User: The target is a hemerythrin-like metal-binding protein from Sporomusaceae: MAFFKWDEAYSTNVQEFDNDHKKLIDLFNGVYKQVFECEDLEEERALTHQTLVELLEYVKYHFTAEEELMIKFNFPQYVEHKKEHEYYIQEVNKFLEQHNEGVVALSFPTFMFLKEWITKHIMVRDKSYGKFFNDSGIN

The starting design is an 89-residue minibinder: SKEAYVERRIEELRRFAEERLEEFRRVVAATGDPEELKRAFEERAGRAKRMAFDVLEEAYDMGMPMREPEARARRILREARRRMRRALA

This is the structural model for those sequences.
Amino acid sequence: MAFFKWDEAYSTNVQEFDNDHKKLIDLFNGVYKQVFECEDLEEERALTHQTLVELLEYVKYHFTAEEELMIKFNFPQYVEHKKEHEYYIQEVNKFLEQHNEGVVALSFPTFMFLKEWITKHIMVRDKSYGKFFNDSGIN
Amino acid sequence: SKEAYVERRIEELRRFAEERLEEFRRVVAATGDPEELKRAFEERAGRAKRMAFDVLEEAYDMGMPMREPEARARRILREARRRMRRALA
Repeated sequence: MAFFKWDEAYSTNVQEFDNDHKKLIDLFNGVYKQVFECEDLEEERALTHQTLVELLEYVKYHFTAEEELMIKFNFPQYVEHKKEHEYYIQEVNKFLEQHNEGVVALSFPTFMFLKEWITKHIMVRDKSYGKFFNDSGIN
Repeated sequence: SKEAYVERRIEELRRFAEERLEEFRRVVAATGDPEELKRAFEERAGRAKRMAFDVLEEAYDMGMPMREPEARARRILREARRRMRRALA
């Protein structure tokens, strides 16, 4: 059962990116669940590390897809949007280094920081590109 | 107080998890079908997990120190899952 759910308020009106955001939500739901499900602390930390790596790789893929389309259509706020992408990748990487293949446990505050940041990014920045891409023929 | 609120919510989680375990035991008593048992296990474990997350999110949003609430929620859920697995044995 998911505790981070897709909300239609997150829609960018760009189907490909809405699908990407739904997959990110699914990955987030997978990150913290190991805390409740694993019997062994070492297994918990290893699975948490693995799911964080999968999350980071998907974030990089998704951000690259957005940036490439922004460049192709000359999106006016590309530079600002890319800076937020770079910040988030840096923060996830810092957490991965601190997690150090499961040596440091994932805390609930850290998980919430990652989740809340991406939620705000979608609501503020990603939604702003929807009309622009729609006017360019992307839906 | 916010400490009293969160303490109450953790106790509610503990009771909720216990209720899901008792429901699961009744399913085990009623059927031997592996697919039905798997679905019943995951459904009840999932509901308890969702409530644990809600309790932690409430505590987090109130600005509570999270180490203790997180440890207690983790313990409650892991024990409930362990007991449900034993019911299948």

Where does it sit?

Model: Binder helices 2 and 3 cover a hydrophobic patch around target F3, F36, F108 and M112, while basic side chains pair with target E37, E39 and E44. All structures and binding changes here are computational predictions, not observations.

User: What does E70M do to the binder?

Model: Predicted binding is much weaker. E70, on helix 3, hydrogen-bonds to target Y32 and the backbone of F108. Methionine cannot replace those bonds, which may be why the mutant has no reliable placement.

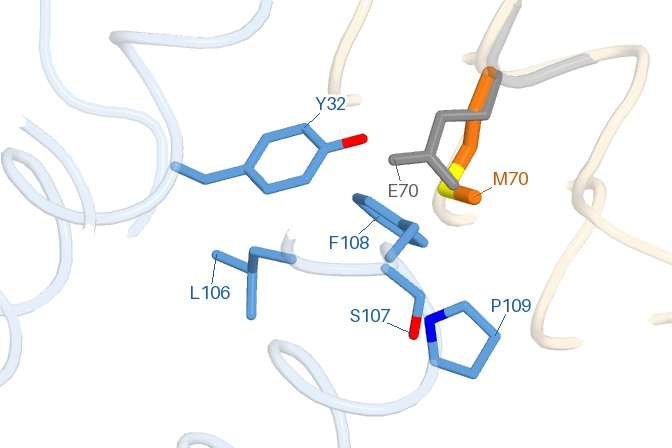
E70M overlaid on the earlier pose near target Y32 and F108, with the old side chain gray, the new one orange and target residues blue. Each close-up shows one of several predicted models, with close polar atoms joined by dashes; some don't hold up in repeat predictions, and the text doesn't count them.

User: And R50F?

Model: It underperforms the starting design in silico. R50, on helix 2, lies against target M1 and F3, near the like-charged K5. Phenylalanine removes that charge and adds target A2, but binder A52 loses target F36 and binder E70 stops packing against Y32, perhaps outweighing the gain.

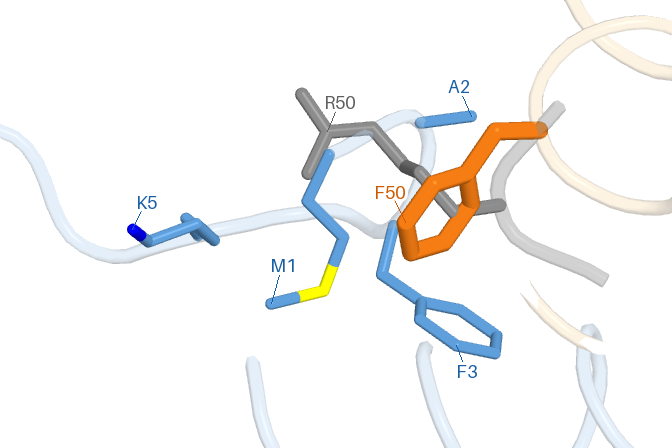
R50F beside target M1, A2, F3 and K5.

User: What about R50L/E57F/R85Y?

Model: The predicted effect is strongly negative. Originally, R50 meets target M1 and F3, E57 touches target M112, and R85 forms a salt bridge with target E39. No dependable complex emerges, so the blame cannot be divided.

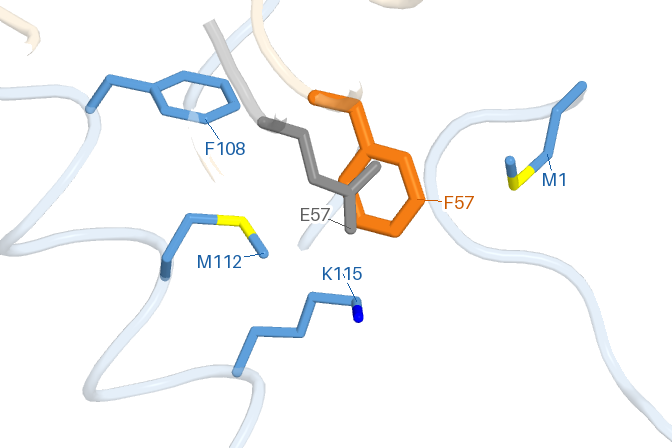
E57F near target F108, M112 and K115.

User: How does K49S fare?

Model: It is predicted to be helpful, and becomes the current lead. On helix 2, lysine rests on target F36 and pairs with E37, whereas serine only grazes target F3 and F36. A small residue may fit more easily, but the contacts don't explain the gain.

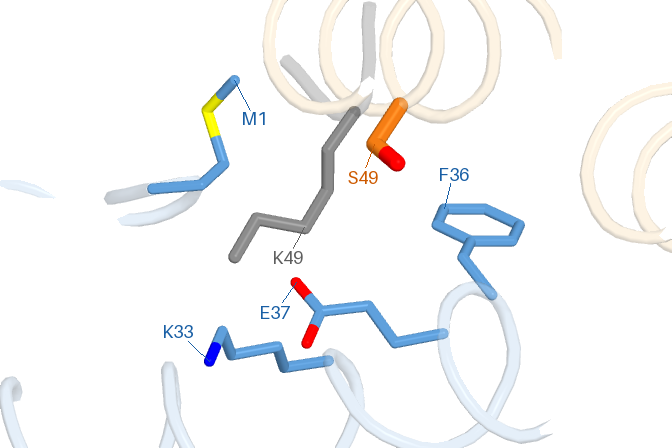
K49S beside target K33, F36 and E37.

User: What does E70L do on that background?

Model: It is predicted to be very damaging. Leucine touches target Y32 but gives up the hydrogen bonds to Y32 and F108, and the packing against S107 and F108. In this background, greasy contact with Y32 seems poor compensation.

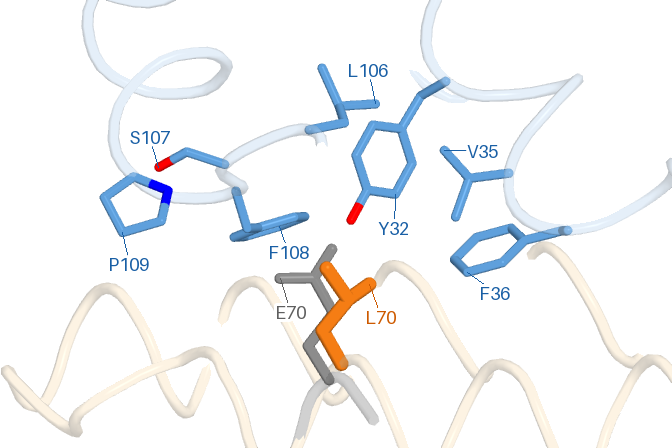
E70L among target Y32, L106, S107 and F108.

User: And L56R/R74Q/R78L?

Model: This mutant falls far below the current lead in predicted binding, and its position is uncertain. It puts a charge where L56 meets target F36 and F108, and removes the helix 3 arginines paired with target E44. Either could hurt.

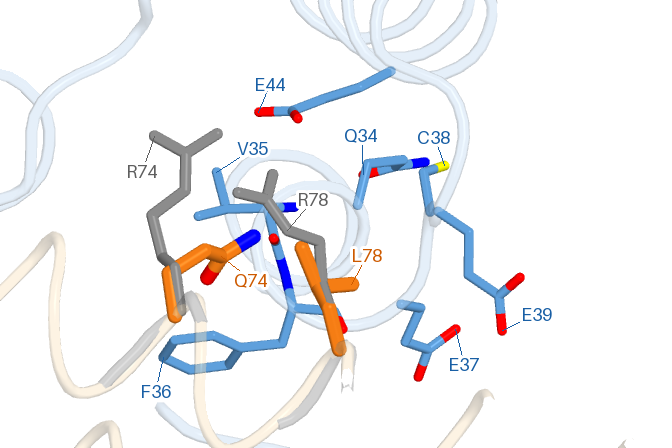
R74Q/R78L overlaid on the earlier pose near target V35, F36 and E44.

User: What about L56P?

Model: Predicted binding is far weaker, with no credible docking. Proline probably distorts helix 2, besides removing the leucine that lies against target F36 and F108.

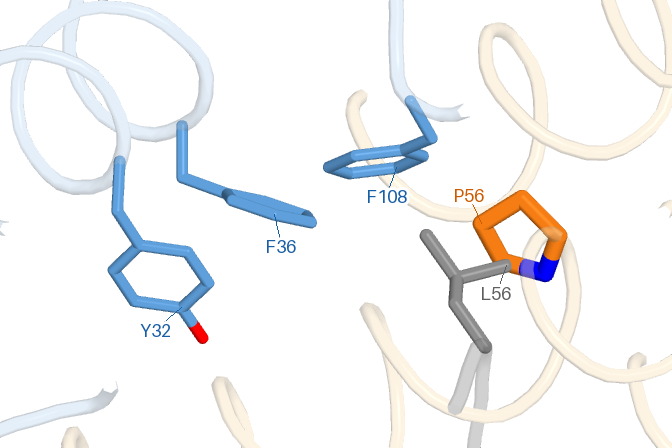
L56P near target Y32, F36 and F108.

User: And L77I?

Model: It is predicted to be tolerated, with about the same result, so L77 stays. Both side chains reach target F36 from helix 3, suggesting either hydrophobic shape serves. Binder F53 meanwhile trades target F108 and F111 for K33 and F36.

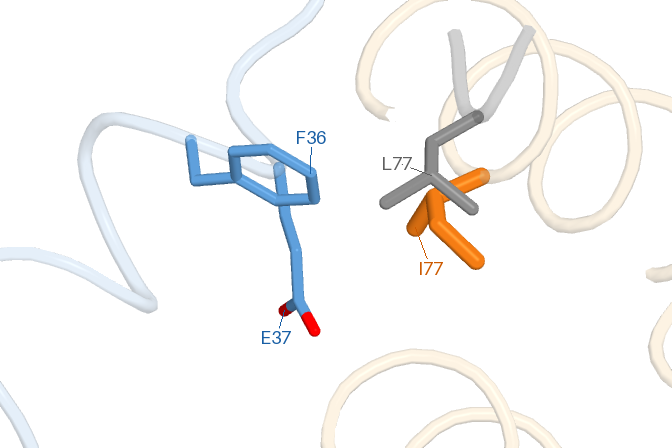
L77I beside target F36 and E37.

User: What happens with F53Y/R67E/E70L?

Model: It outperforms the current lead in silico, and all three mutations carry forward. On helix 2, Y53 keeps target F3, Y32 and F108, exchanges F111 for F36 and M112, and hydrogen-bonds to K115. Binder E57 also gains a salt bridge with target K115. R67 had no lasting partner, and E67 only brushes target L106. L70 gives up the glutamate's hydrogen bonds and lies against target L106 and F108. Since E70L alone did badly, its companions apparently offset or alter its effect.

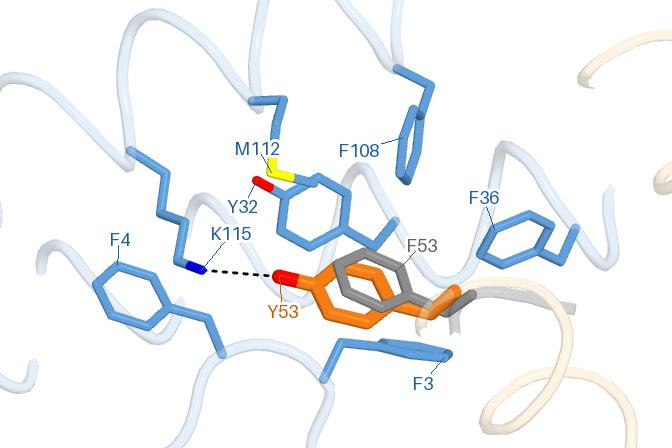
F53Y among target F3, Y32, F36, F108, M112 and K115.

User: From there, E67N/L77A/R78K?

Model: The predicted effect is sharply negative. N67 makes no lasting contact, and A77 scarcely reaches target F36, which leucine covered. K78 trades packing on target E39 for F36, backbone hydrogen bonds to V35 and C38, and a salt bridge with E44. Losing the leucine's bulk may outweigh those gains, though it isn't tested alone.

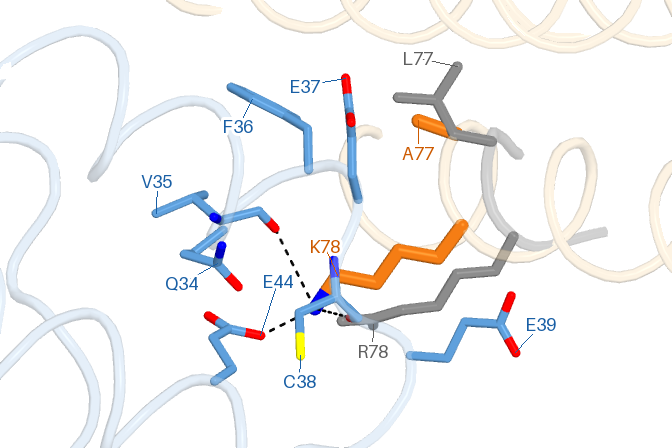
L77A/R78K near target V35, F36, C38 and E44.

User: How about R74Y?

Model: It is predicted to be very harmful, leaving no well-defined complex. R74 hydrogen-bonds to the backbone of target V35 and pairs with E44. Tyrosine lacks the positive charge that this acidic edge appears to favor.

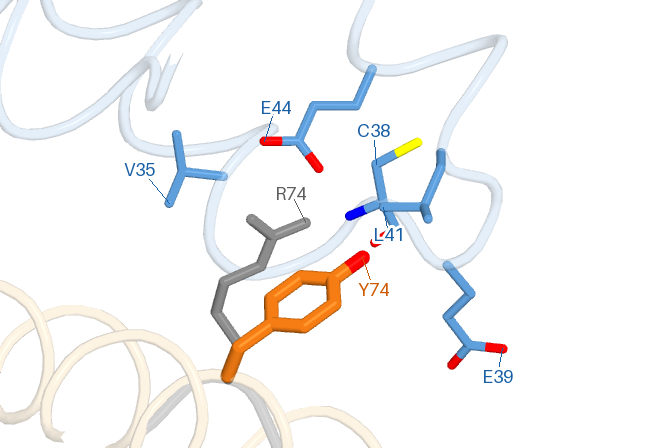
R74Y overlaid on the earlier pose near target V35, E39 and E44.

User: And D61S?

Model: It is predicted to be harmless but no real improvement, so D61 remains. The helix 2 aspartate sits near the like-charged target E116, which serine hardly touches. That repulsion presumably costs little.

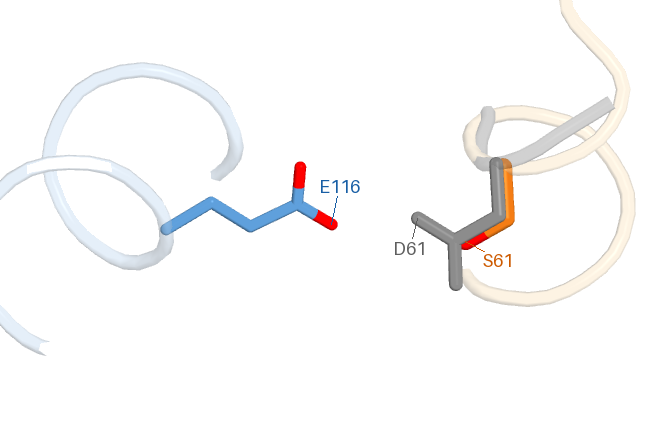
D61S beside target E116.

User: What does A52L do?

Model: Predicted binding is much weaker, and the mutant cannot be placed reliably. A52 on helix 2 already touches target F36, so there is probably no room for leucine.

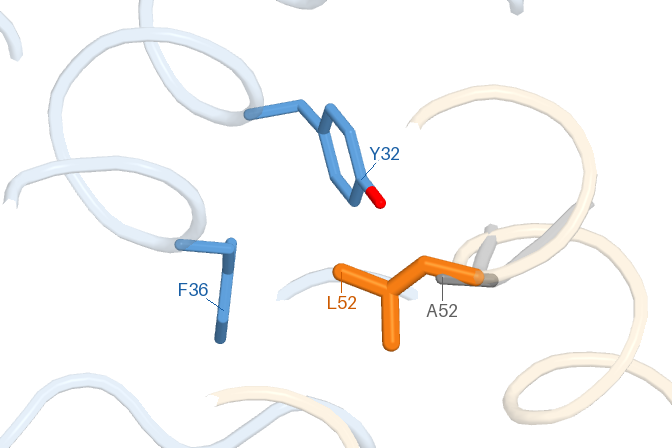
A52L near target Y32 and F36.

User: And Y53F?

Model: The reversion greatly underperforms in silico. Phenylalanine keeps target F3 and F108 and regains F111, but loses Y32, F36, M112 and the hydrogen bond to K115. Binder R50 also lets go of target F3. This isolates the hydroxyl as important in the current lead, perhaps because it positions the ring.

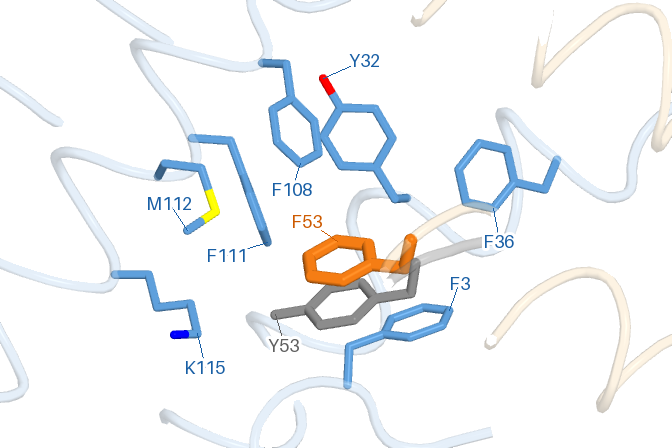
Y53F among target F3, F108, F111 and K115.

User: What about R50W/E57Q/Y60M?

Model: The combination is predicted to be highly damaging, with no trustworthy arrangement. It replaces R50, which bonds to the backbone of target A2 and F3, neutralizes E57 opposite target K115, and removes the Y60 ring from target P109, M112, F113 and E116. Their separate effects are unresolved.

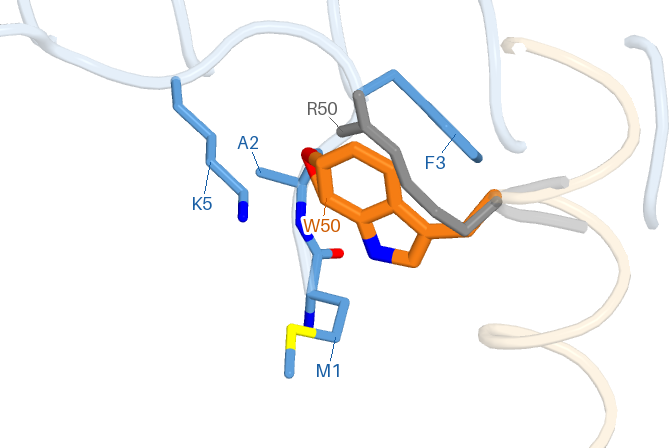
R50W beside target M1, A2, F3 and K5.

User: And Y60K alone?

Model: Its predicted effect is strongly negative, and no clear binding mode emerges. Y60 on helix 2 covers a largely hydrophobic surface including target P109, M112 and F113. A flexible, charged lysine is probably a poor substitute for that broad ring.

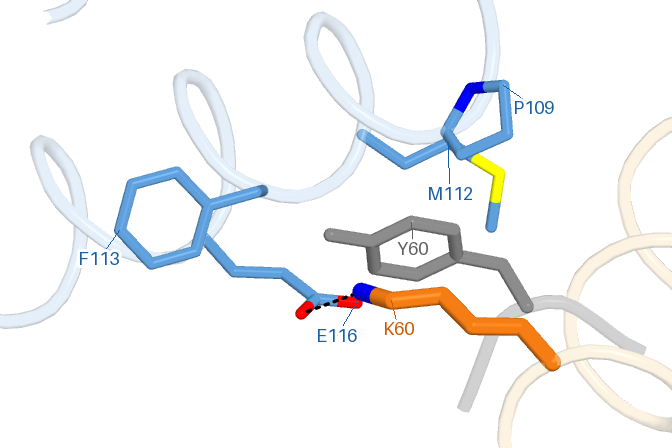
Y60K near target P109, M112, F113 and E116.

User: How does R50I fare?

Model: It is predicted to be advantageous, and joins the current lead. Isoleucine gives up arginine's backbone hydrogen bonds and nestles against target M1, A2 and F3. Binder S49 shifts from target F36 to a hydrogen bond with E37. Phenylalanine at position 50 touched the same residues yet did worse, so a compact shape may matter, although the backgrounds differ.

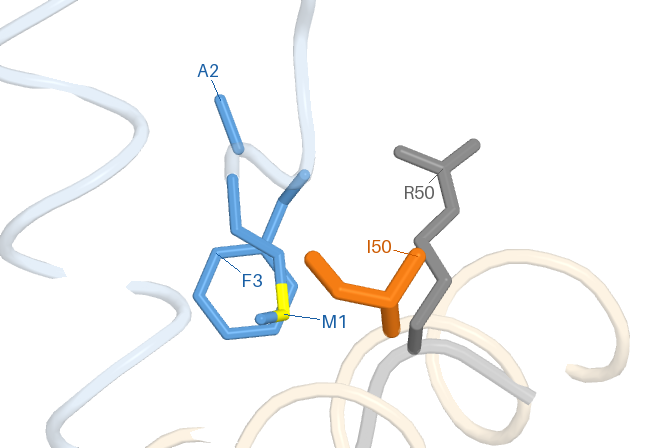
R50I beside target M1, A2 and F3.

User: And R47N/L56I/M66A?

Model: Predicted binding is far weaker. N47 loses the arginine's contact with target M1, and A66 on helix 3 no longer reaches target F108 and P109. I56 still meets target F36 and F108. Lost packing is a plausible cause, but no single mutation can be blamed.

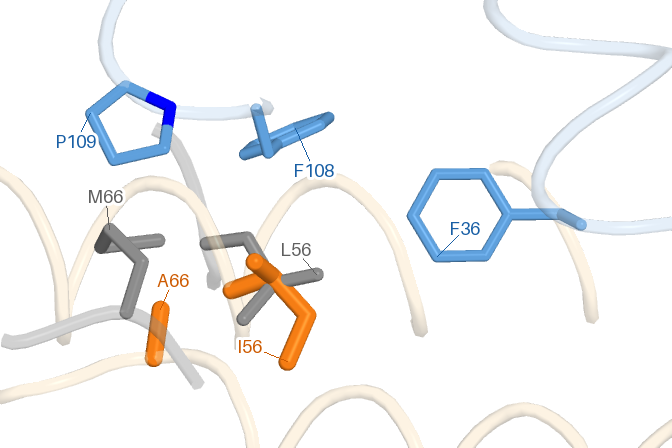
L56I/M66A near target F36, F108 and P109.

User: Which design comes out best overall?

Model: The one carrying K49S/R50I/F53Y/R67E/E70L, whose predicted binding is far stronger than the starting design's: SKEAYVERRIEELRRFAEERLEEFRRVVAATGDPEELKRAFEERAGRASIMAYDVLEEAYDMGMPMEEPLARARRILREARRRMRRALA

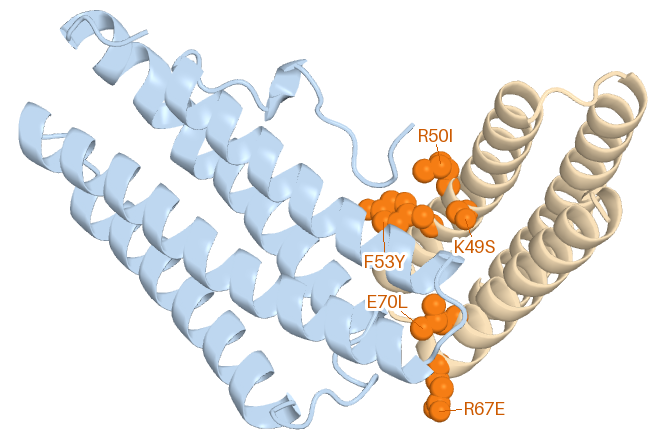
The whole final complex, with the target pale blue, the binder pale orange and side chains that differ from the start as orange spheres.

User: What does this target want from a binder?

Model: The predictions favor a closely fitted hydrophobic center. On helix 2, that means tyrosine at 53 among the target's aromatic rings, leucine at 56 against target F36 and F108, and tyrosine at 60 over target M112 and F113. They also favor small residues at 49 and 52, and isoleucine at 50 against the target's N-terminus. On helix 3, M66 and L70 cover target F108, while leucine or isoleucine at 77 covers target F36.

Around that center, the favored design has complementary charges: binder R74 with target E44, binder R81 and R85 with target E39, and binder E57 with target K115.

The predictions argue against bulk at 52, proline at 56, lysine at 60, tyrosine at 74 and removing the Y53 hydroxyl. Position 70 depends on context: hydrophobic replacements for its glutamate fare badly alone, and leucine is carried forward only alongside F53Y/R67E.